Designing a minibinder against a Rhizobium loti methyltransferase family protein

The target is a methyltransferase family protein from Rhizobium loti: MLASLECRVTSVDLCPEQIGLDASVATALGYDLECVEADMLDLSMLHGRDFDLVYQAVSSCYVPDVHRLYTEVAKVLRPNGCYMAEHWSPVHMQLSDDRPWTGRGYELVIPYVSGYGWVSRHSTVDGQSAECVHYLHTHTALIGGLCDAGFSIRHFAERKAGGQPGGPQIEEQVQTFAPAFLSLYAQKISAP

Starting minibinder: MEEKLEALLKDGEVDIEKILEILREAFFSGKFEEVLEKILKFLAENGDDEILFENDDFLFFRRR

Folding the sequences together gives this model.
Amino acid sequence: MLASLECRVTSVDLCPEQIGLDASVATALGYDLECVEADMLDLSMLHGRDFDLVYQAVSSCYVPDVHRLYTEVAKVLRPNGCYMAEHWSPVHMQLSDDRPWTGRGYELVIPYVSGYGWVSRHSTVDGQSAECVHYLHTHTALIGGLCDAGFSIRHFAERKAGGQPGGPQIEEQVQTFAPAFLSLYAQKISAP
Amino acid sequence: MEEKLEALLKDGEVDIEKILEILREAFFSGKFEEVLEKILKFLAENGDDEILFENDDFLFFRRR
Repeated sequence: MLASLECRVTSVDLCPEQIGLDASVATALGYDLECVEADMLDLSMLHGRDFDLVYQAVSSCYVPDVHRLYTEVAKVLRPNGCYMAEHWSPVHMQLSDDRPWTGRGYELVIPYVSGYGWVSRHSTVDGQSAECVHYLHTHTALIGGLCDAGFSIRHFAERKAGGQPGGPQIEEQVQTFAPAFLSLYAQKISAP
Repeated sequence: MEEKLEALLKDGEVDIEKILEILREAFFSGKFEEVLEKILKFLAENGDDEILFENDDFLFFRRR
């Protein structure tokens, strides 16, 4: 309950790919849940809290600097703490917004450069159009970047969107060529 | 995963390692949020573990 009242903030942050846990979690649980509005690239209010687990829904597409993101996450985790992160797949993000079948495949139109930004247009559930700035990040940045930030990658998977209410609706054929998500499970390396 | 979740819910004993294993399996099957809600309800009913806070993009968890 408390968390949902703090989260009505800005139009730039209103992307349909975001997964909102705050309202349903707070209402259903009655748990001592602290809701904080924070820049993903500045978690300084949480540094040193030594969390056991950080889960991050698909959101790295909204920041230009994934290295900074990972560095901030590392600072809130205890040694050997777990980080579960899901990202839009770089190949999937390179597709055109409308993803037209060309007769033989799909076109990659977004340059493969970490931090390359563009305005992306999406249809919302109510049939309206929403726009937000997306940033592409390379596999090197998303995967290798975890290692550079002091994590050991424990498991990696590629996953299609679909099957979940309220999740993104992406045609199966598109995902046969470029699955929507990368899922990473990493552990913060303990200092000797 | 569903067998492990059912067993956890029946036992009523808080076991963090089992919870993390269940969450990891749910994460890779695309069911993380669904399973997380069940586990957080279980913790509220059976434990005193701390979930510090969450926003639209993150959930942070620490065992007291």

All structures and effects on binding described here are computed predictions, not measurements.

Problem: Would F28Q disrupt binding of the starting design, our first template, to the target?

Solution: No, predicted binding looks undisturbed. Phe28, in the binder's second helix, lies against target His155, Phe156, Ala157, Ser183 and Tyr185. Glutamine keeps only His155, but binder Phe27 picks up Tyr185, which may compensate. The template stays unchanged.

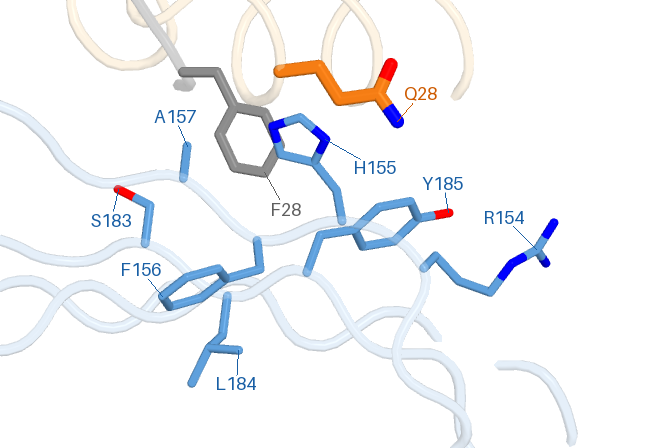
F28Q near target His155, Phe156 and Tyr185, with the old side chain gray, the new one orange and target residues blue. These views use one predicted model apiece and draw its polar contacts as dashes; the text goes by what most predictions agree on, which may be fewer bonds.

Problem: Is E54R a neutral change as far as binding goes?

Solution: No, it is predicted to be beneficial. Glu54, in the binder's first strand, sits near the similarly negative target Asp22. Arg54 hydrogen-bonds to the backbone of target Ile19 and pairs its own backbone with target Glu34 and Val36. Relieving the repulsion probably lets the strand settle against the target. E54R joins the template.

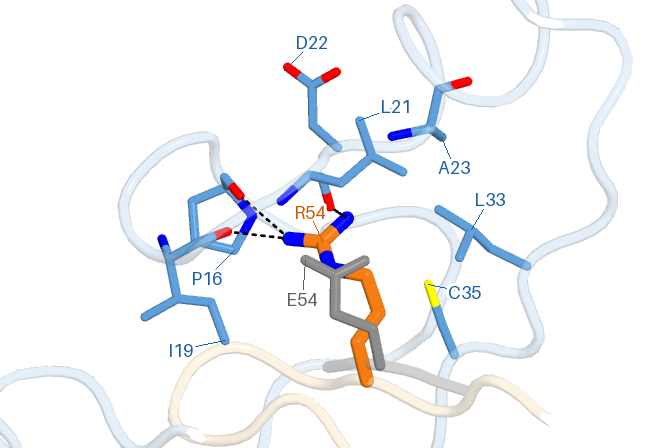
E54R with target Ile19, Leu21 and Asp22.

Problem: Before I put R62K on the order sheet, does it hurt binding?

Solution: Yes, predicted binding suffers. Arg62, in the binder's second strand, hydrogen-bonds to the backbone of target Arg49 and touches target Asp50 and Phe51. Lysine keeps the charge, the hydrogen bond and Phe51 but loses Asp50, suggesting that arginine's longer reach and broad tip fit better. The template keeps Arg62.

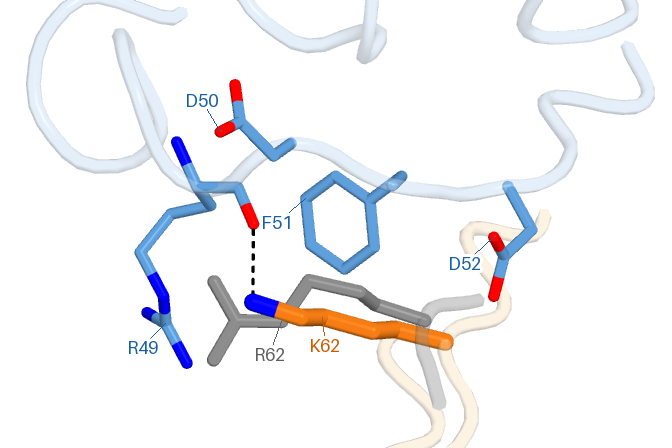
R62K with target Arg49, Asp50 and Phe51.

Problem: Is the F27L variant predicted to bind the target more strongly?

Solution: No, it is expected to bind more weakly. Phe27, in the binder's second helix, covers target Tyr55, Met84, Ala85, Glu86 and Ser183. Leucine loses Ala85, and binder Phe58 loses target Leu43. The smaller side chain probably fills this patch less well than a flat ring, and Phe27 stays.

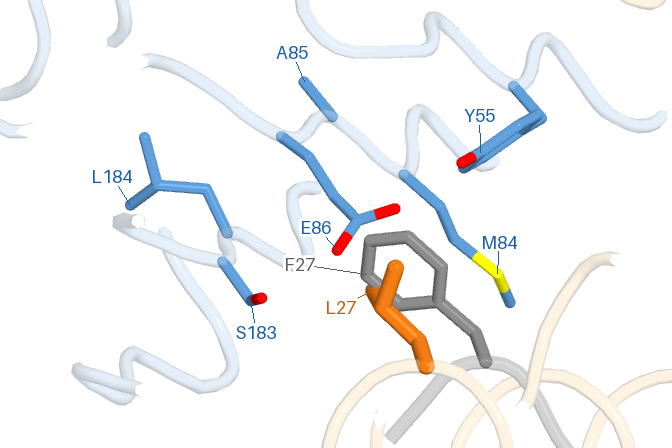
F27L with target Tyr55, Met84 and Ala85.

Problem: Would L52W disrupt binding to the target?

Solution: Yes, modelled binding weakens. Leu52, in the binder's first strand, rests on target Tyr31 and Leu33 and pairs its backbone with target Glu34. Tryptophan instead touches target Glu34, Leu46, Arg49 and Phe51 without that pairing. Its bulk may pull the strand out of alignment. The template keeps Leu52.

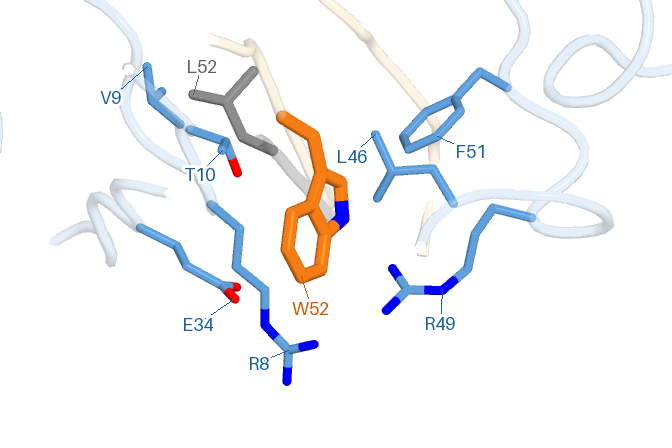
L52W with target Glu34, Leu46, Arg49 and Phe51.

Problem: Is R62E neutral for binding?

Solution: No, it is predicted to be highly detrimental. The variant cannot be placed reliably on the target, so its contacts are unknown. Binder Arg62 lies against target Asp50, and reversing its charge plausibly turns attraction into repulsion. The substitution is dropped.

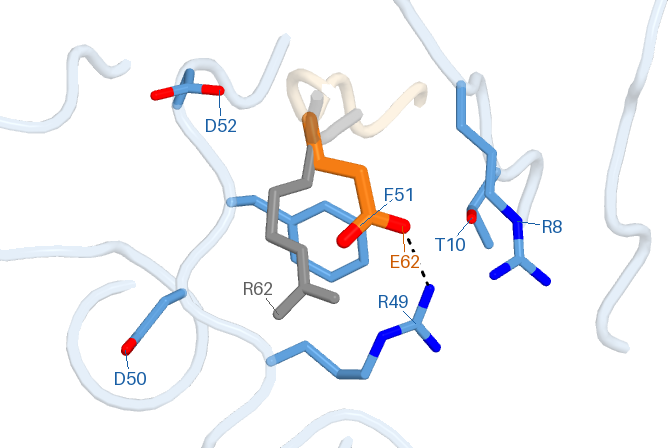
R62E with target Arg49, Asp50 and Asp52.

Problem: Before I order L20H and R54K together, do they hurt binding?

Solution: Yes, predicted binding suffers greatly, and no dependable bound arrangement emerges. In the template, Leu20 of the second helix touches target Leu53, while Arg54 bonds to the backbone of target Ile19. Histidine may be too polar for the first contact, or lysine a poor substitute in the second, but their effects cannot be separated. Neither is kept.

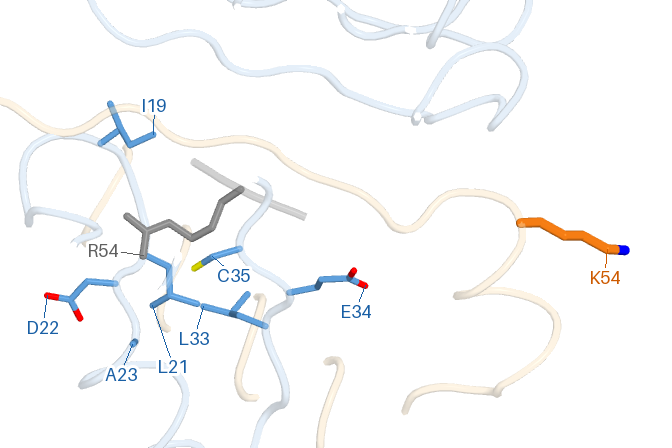
R54K near target Ile19, Leu21 and Asp22, with the variant laid onto the template's pose.

Problem: Is the D57V variant predicted to bind more strongly?

Solution: No, its computed binding is weaker. Asp57, in the loop between the binder's strands, touches target Met40 and Ser59 and shares a backbone hydrogen bond with target Ala57. Valine makes no lasting contact, the binder shifts, and its Phe60 loses target Val76. Aspartate may suit this turn better than branched valine does. Asp57 stays.

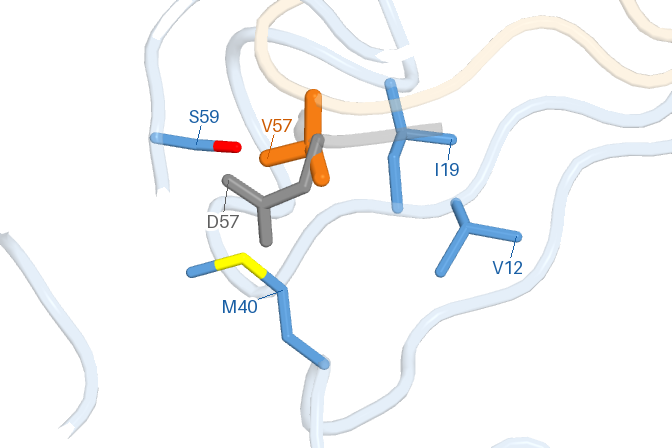
D57V with target Met40 and Ser59.

Problem: Would L52Q together with F61R disrupt binding?

Solution: Yes, binding is predicted to weaken, and the binder docks differently. Its residue 52 leaves target Tyr31, Leu33 and Glu34 for Ser4, while residue 61, in the second strand, switches backbone partners from target Asp52 and Leu53 to Tyr55 and Ala57. Losing hydrophobic side chains may unseat the strands, though neither substitution can be blamed alone. Both are dropped.

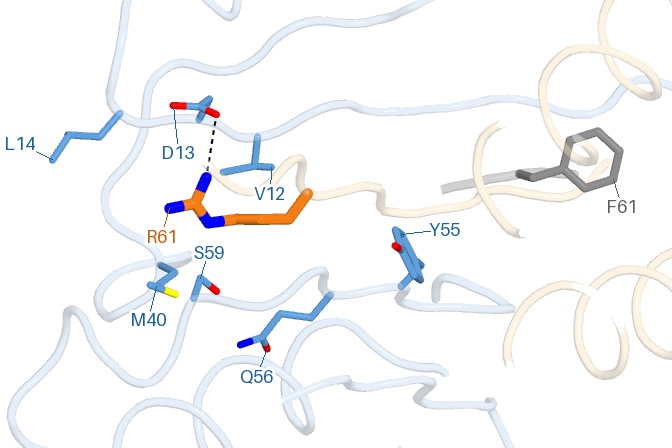
F61R near target Met40, Tyr55 and Gln56, with the old binder laid onto the new pose.

Problem: Is E50Y a neutral change as far as binding goes?

Solution: No, it brings a large predicted benefit. Neither glutamate nor tyrosine at this first-strand position holds a steady target contact. The binder shifts and its Asn55 meets target Val12, but the contacts do not explain so large a gain. E50Y joins E54R in the template.

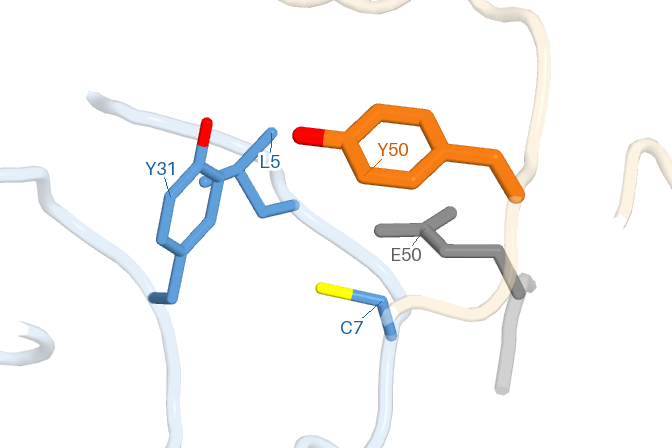
E50Y with target Leu5, Cys7 and Tyr31.

Problem: Before F60Y goes on the order sheet, does it hurt binding?

Solution: Yes, binding is expected to suffer badly. Phe60, in the binder's second strand, sits among target Leu43, Leu46, Phe51, Val54 and Val76. Tyrosine touches the same residues, although the binder shifts. The likely cost is burying a polar hydroxyl in a hydrophobic pocket. The template keeps Phe60.

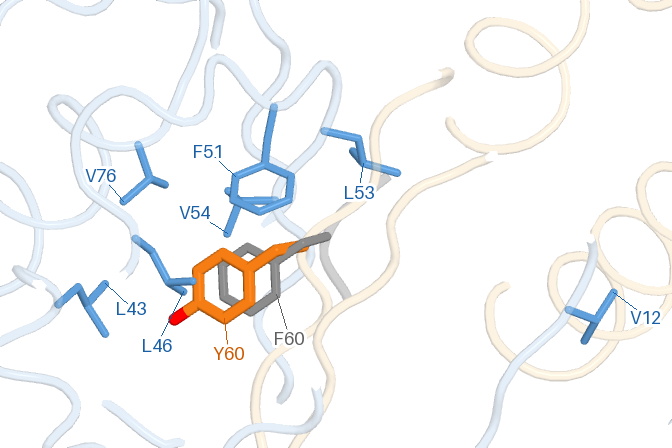
F60Y with target Leu43, Leu46, Phe51, Val54 and Val76.

Problem: Is the L59I variant predicted to bind the target more strongly?

Solution: No, predicted binding is comparable. Either residue at this second-strand position lies against target Tyr55 and pairs with its backbone, so the site seems to tolerate the altered branching. The template keeps Leu59.

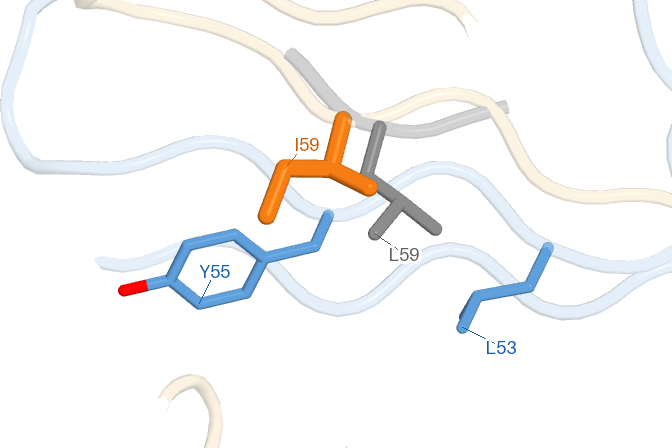
L59I with target Leu53 and Tyr55.

Problem: Would N55H disrupt binding to the target?

Solution: Yes, computed binding weakens. Asn55, in the loop between the binder's strands, touches only target Val12. Histidine also reaches target Leu14, Ala38, Asp39, Met40 and Leu43 and adds hydrogen bonds to the target's backbone. These contacts do not explain the loss, a reminder that touching more need not help. Asn55 stays.

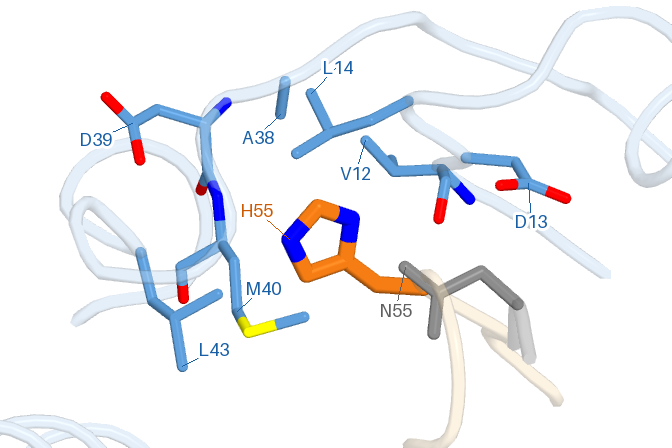
N55H near target Val12, Asp39 and Met40, with the old binder laid onto the new pose.

Problem: Is F60E neutral for binding?

Solution: No, it is predicted to be severely detrimental, leaving no trustworthy placement of the binder. Glutamate would bring a charge into the hydrophobic pocket around target Leu46, Phe51 and Val54 that binder Phe60 fills. Together with F60Y, this suggests that the pocket tolerates polar groups poorly. The template is unchanged.

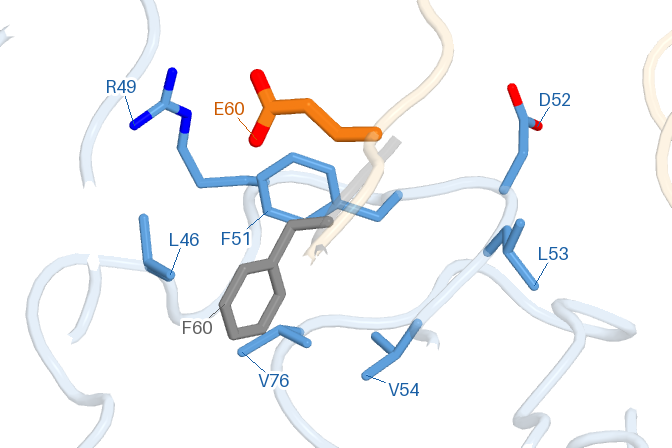
F60E near target Leu46, Phe51 and Val54, with the variant laid onto the template's pose.

Problem: Before I order I51E with R63K, does the pair hurt binding?

Solution: No, it is actually predicted to help. Ile51, in the binder's first strand, only grazes target Phe51. Glutamate also brushes target Arg49, perhaps gaining some charge attraction. In the second strand, binder Lys63 keeps the backbone hydrogen bond that arginine makes to target Asp52. The binder shifts, its Glu33 gaining target Ile19 and Gly20 and its Asn55 leaving target Val12. Neither substitution can be credited alone, and both are kept.

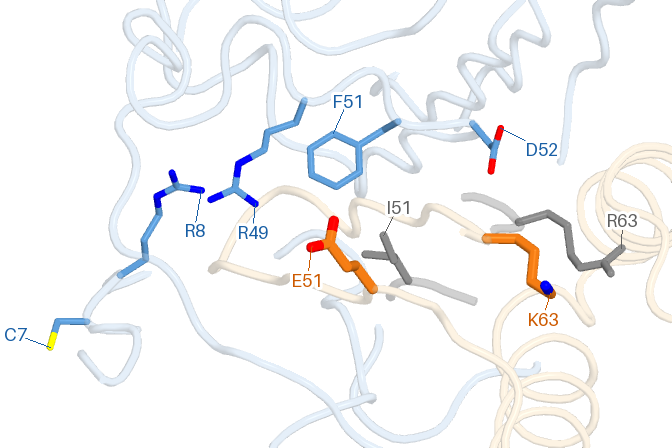
I51E and R63K with target Arg49, Phe51 and Asp52.

The best design carries E50Y, I51E, E54R and R63K, has a confidently modelled interface, and is predicted to bind far better than the start: MEEKLEALLKDGEVDIEKILEILREAFFSGKFEEVLEKILKFLAENGDDYELFRNDDFLFFRKR

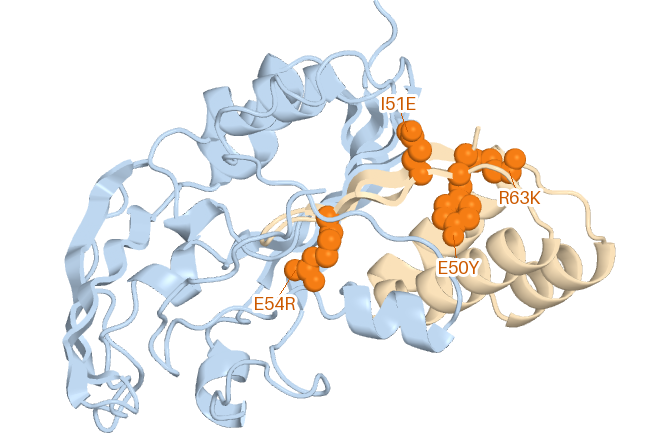
The final complex, with the target pale blue, the binder pale orange and the side chains that differ from the start as orange spheres.

The predictions favor a binder whose strands pair with the target's backbone: binder Leu52 and Arg54 along target Glu34 and Val36, and binder Leu59 and Phe61 along target Asp52, Leu53 and Tyr55. They favor phenylalanine at binder position 60, in the pocket lined by target Leu43, Leu46, Phe51, Val54 and Val76, and at position 27, against target Tyr55 and Met84. Binder position 28 tolerates glutamine, and position 59 isoleucine.

Around this core, they favor binder Arg54 over glutamate near target Asp22, Arg62 over even lysine near target Asp50, and Asn55 and Asp57 in the turn, the latter forming a salt bridge with target Arg8 in the final complex. Binder Tyr50, which there reaches target Asp32, is also favored, as are Glu51 and Lys63 as a pair. The predictions argue against polar groups at binder position 60, acids at 54 or 62, a bulky tryptophan at 52 and a smaller leucine at 27.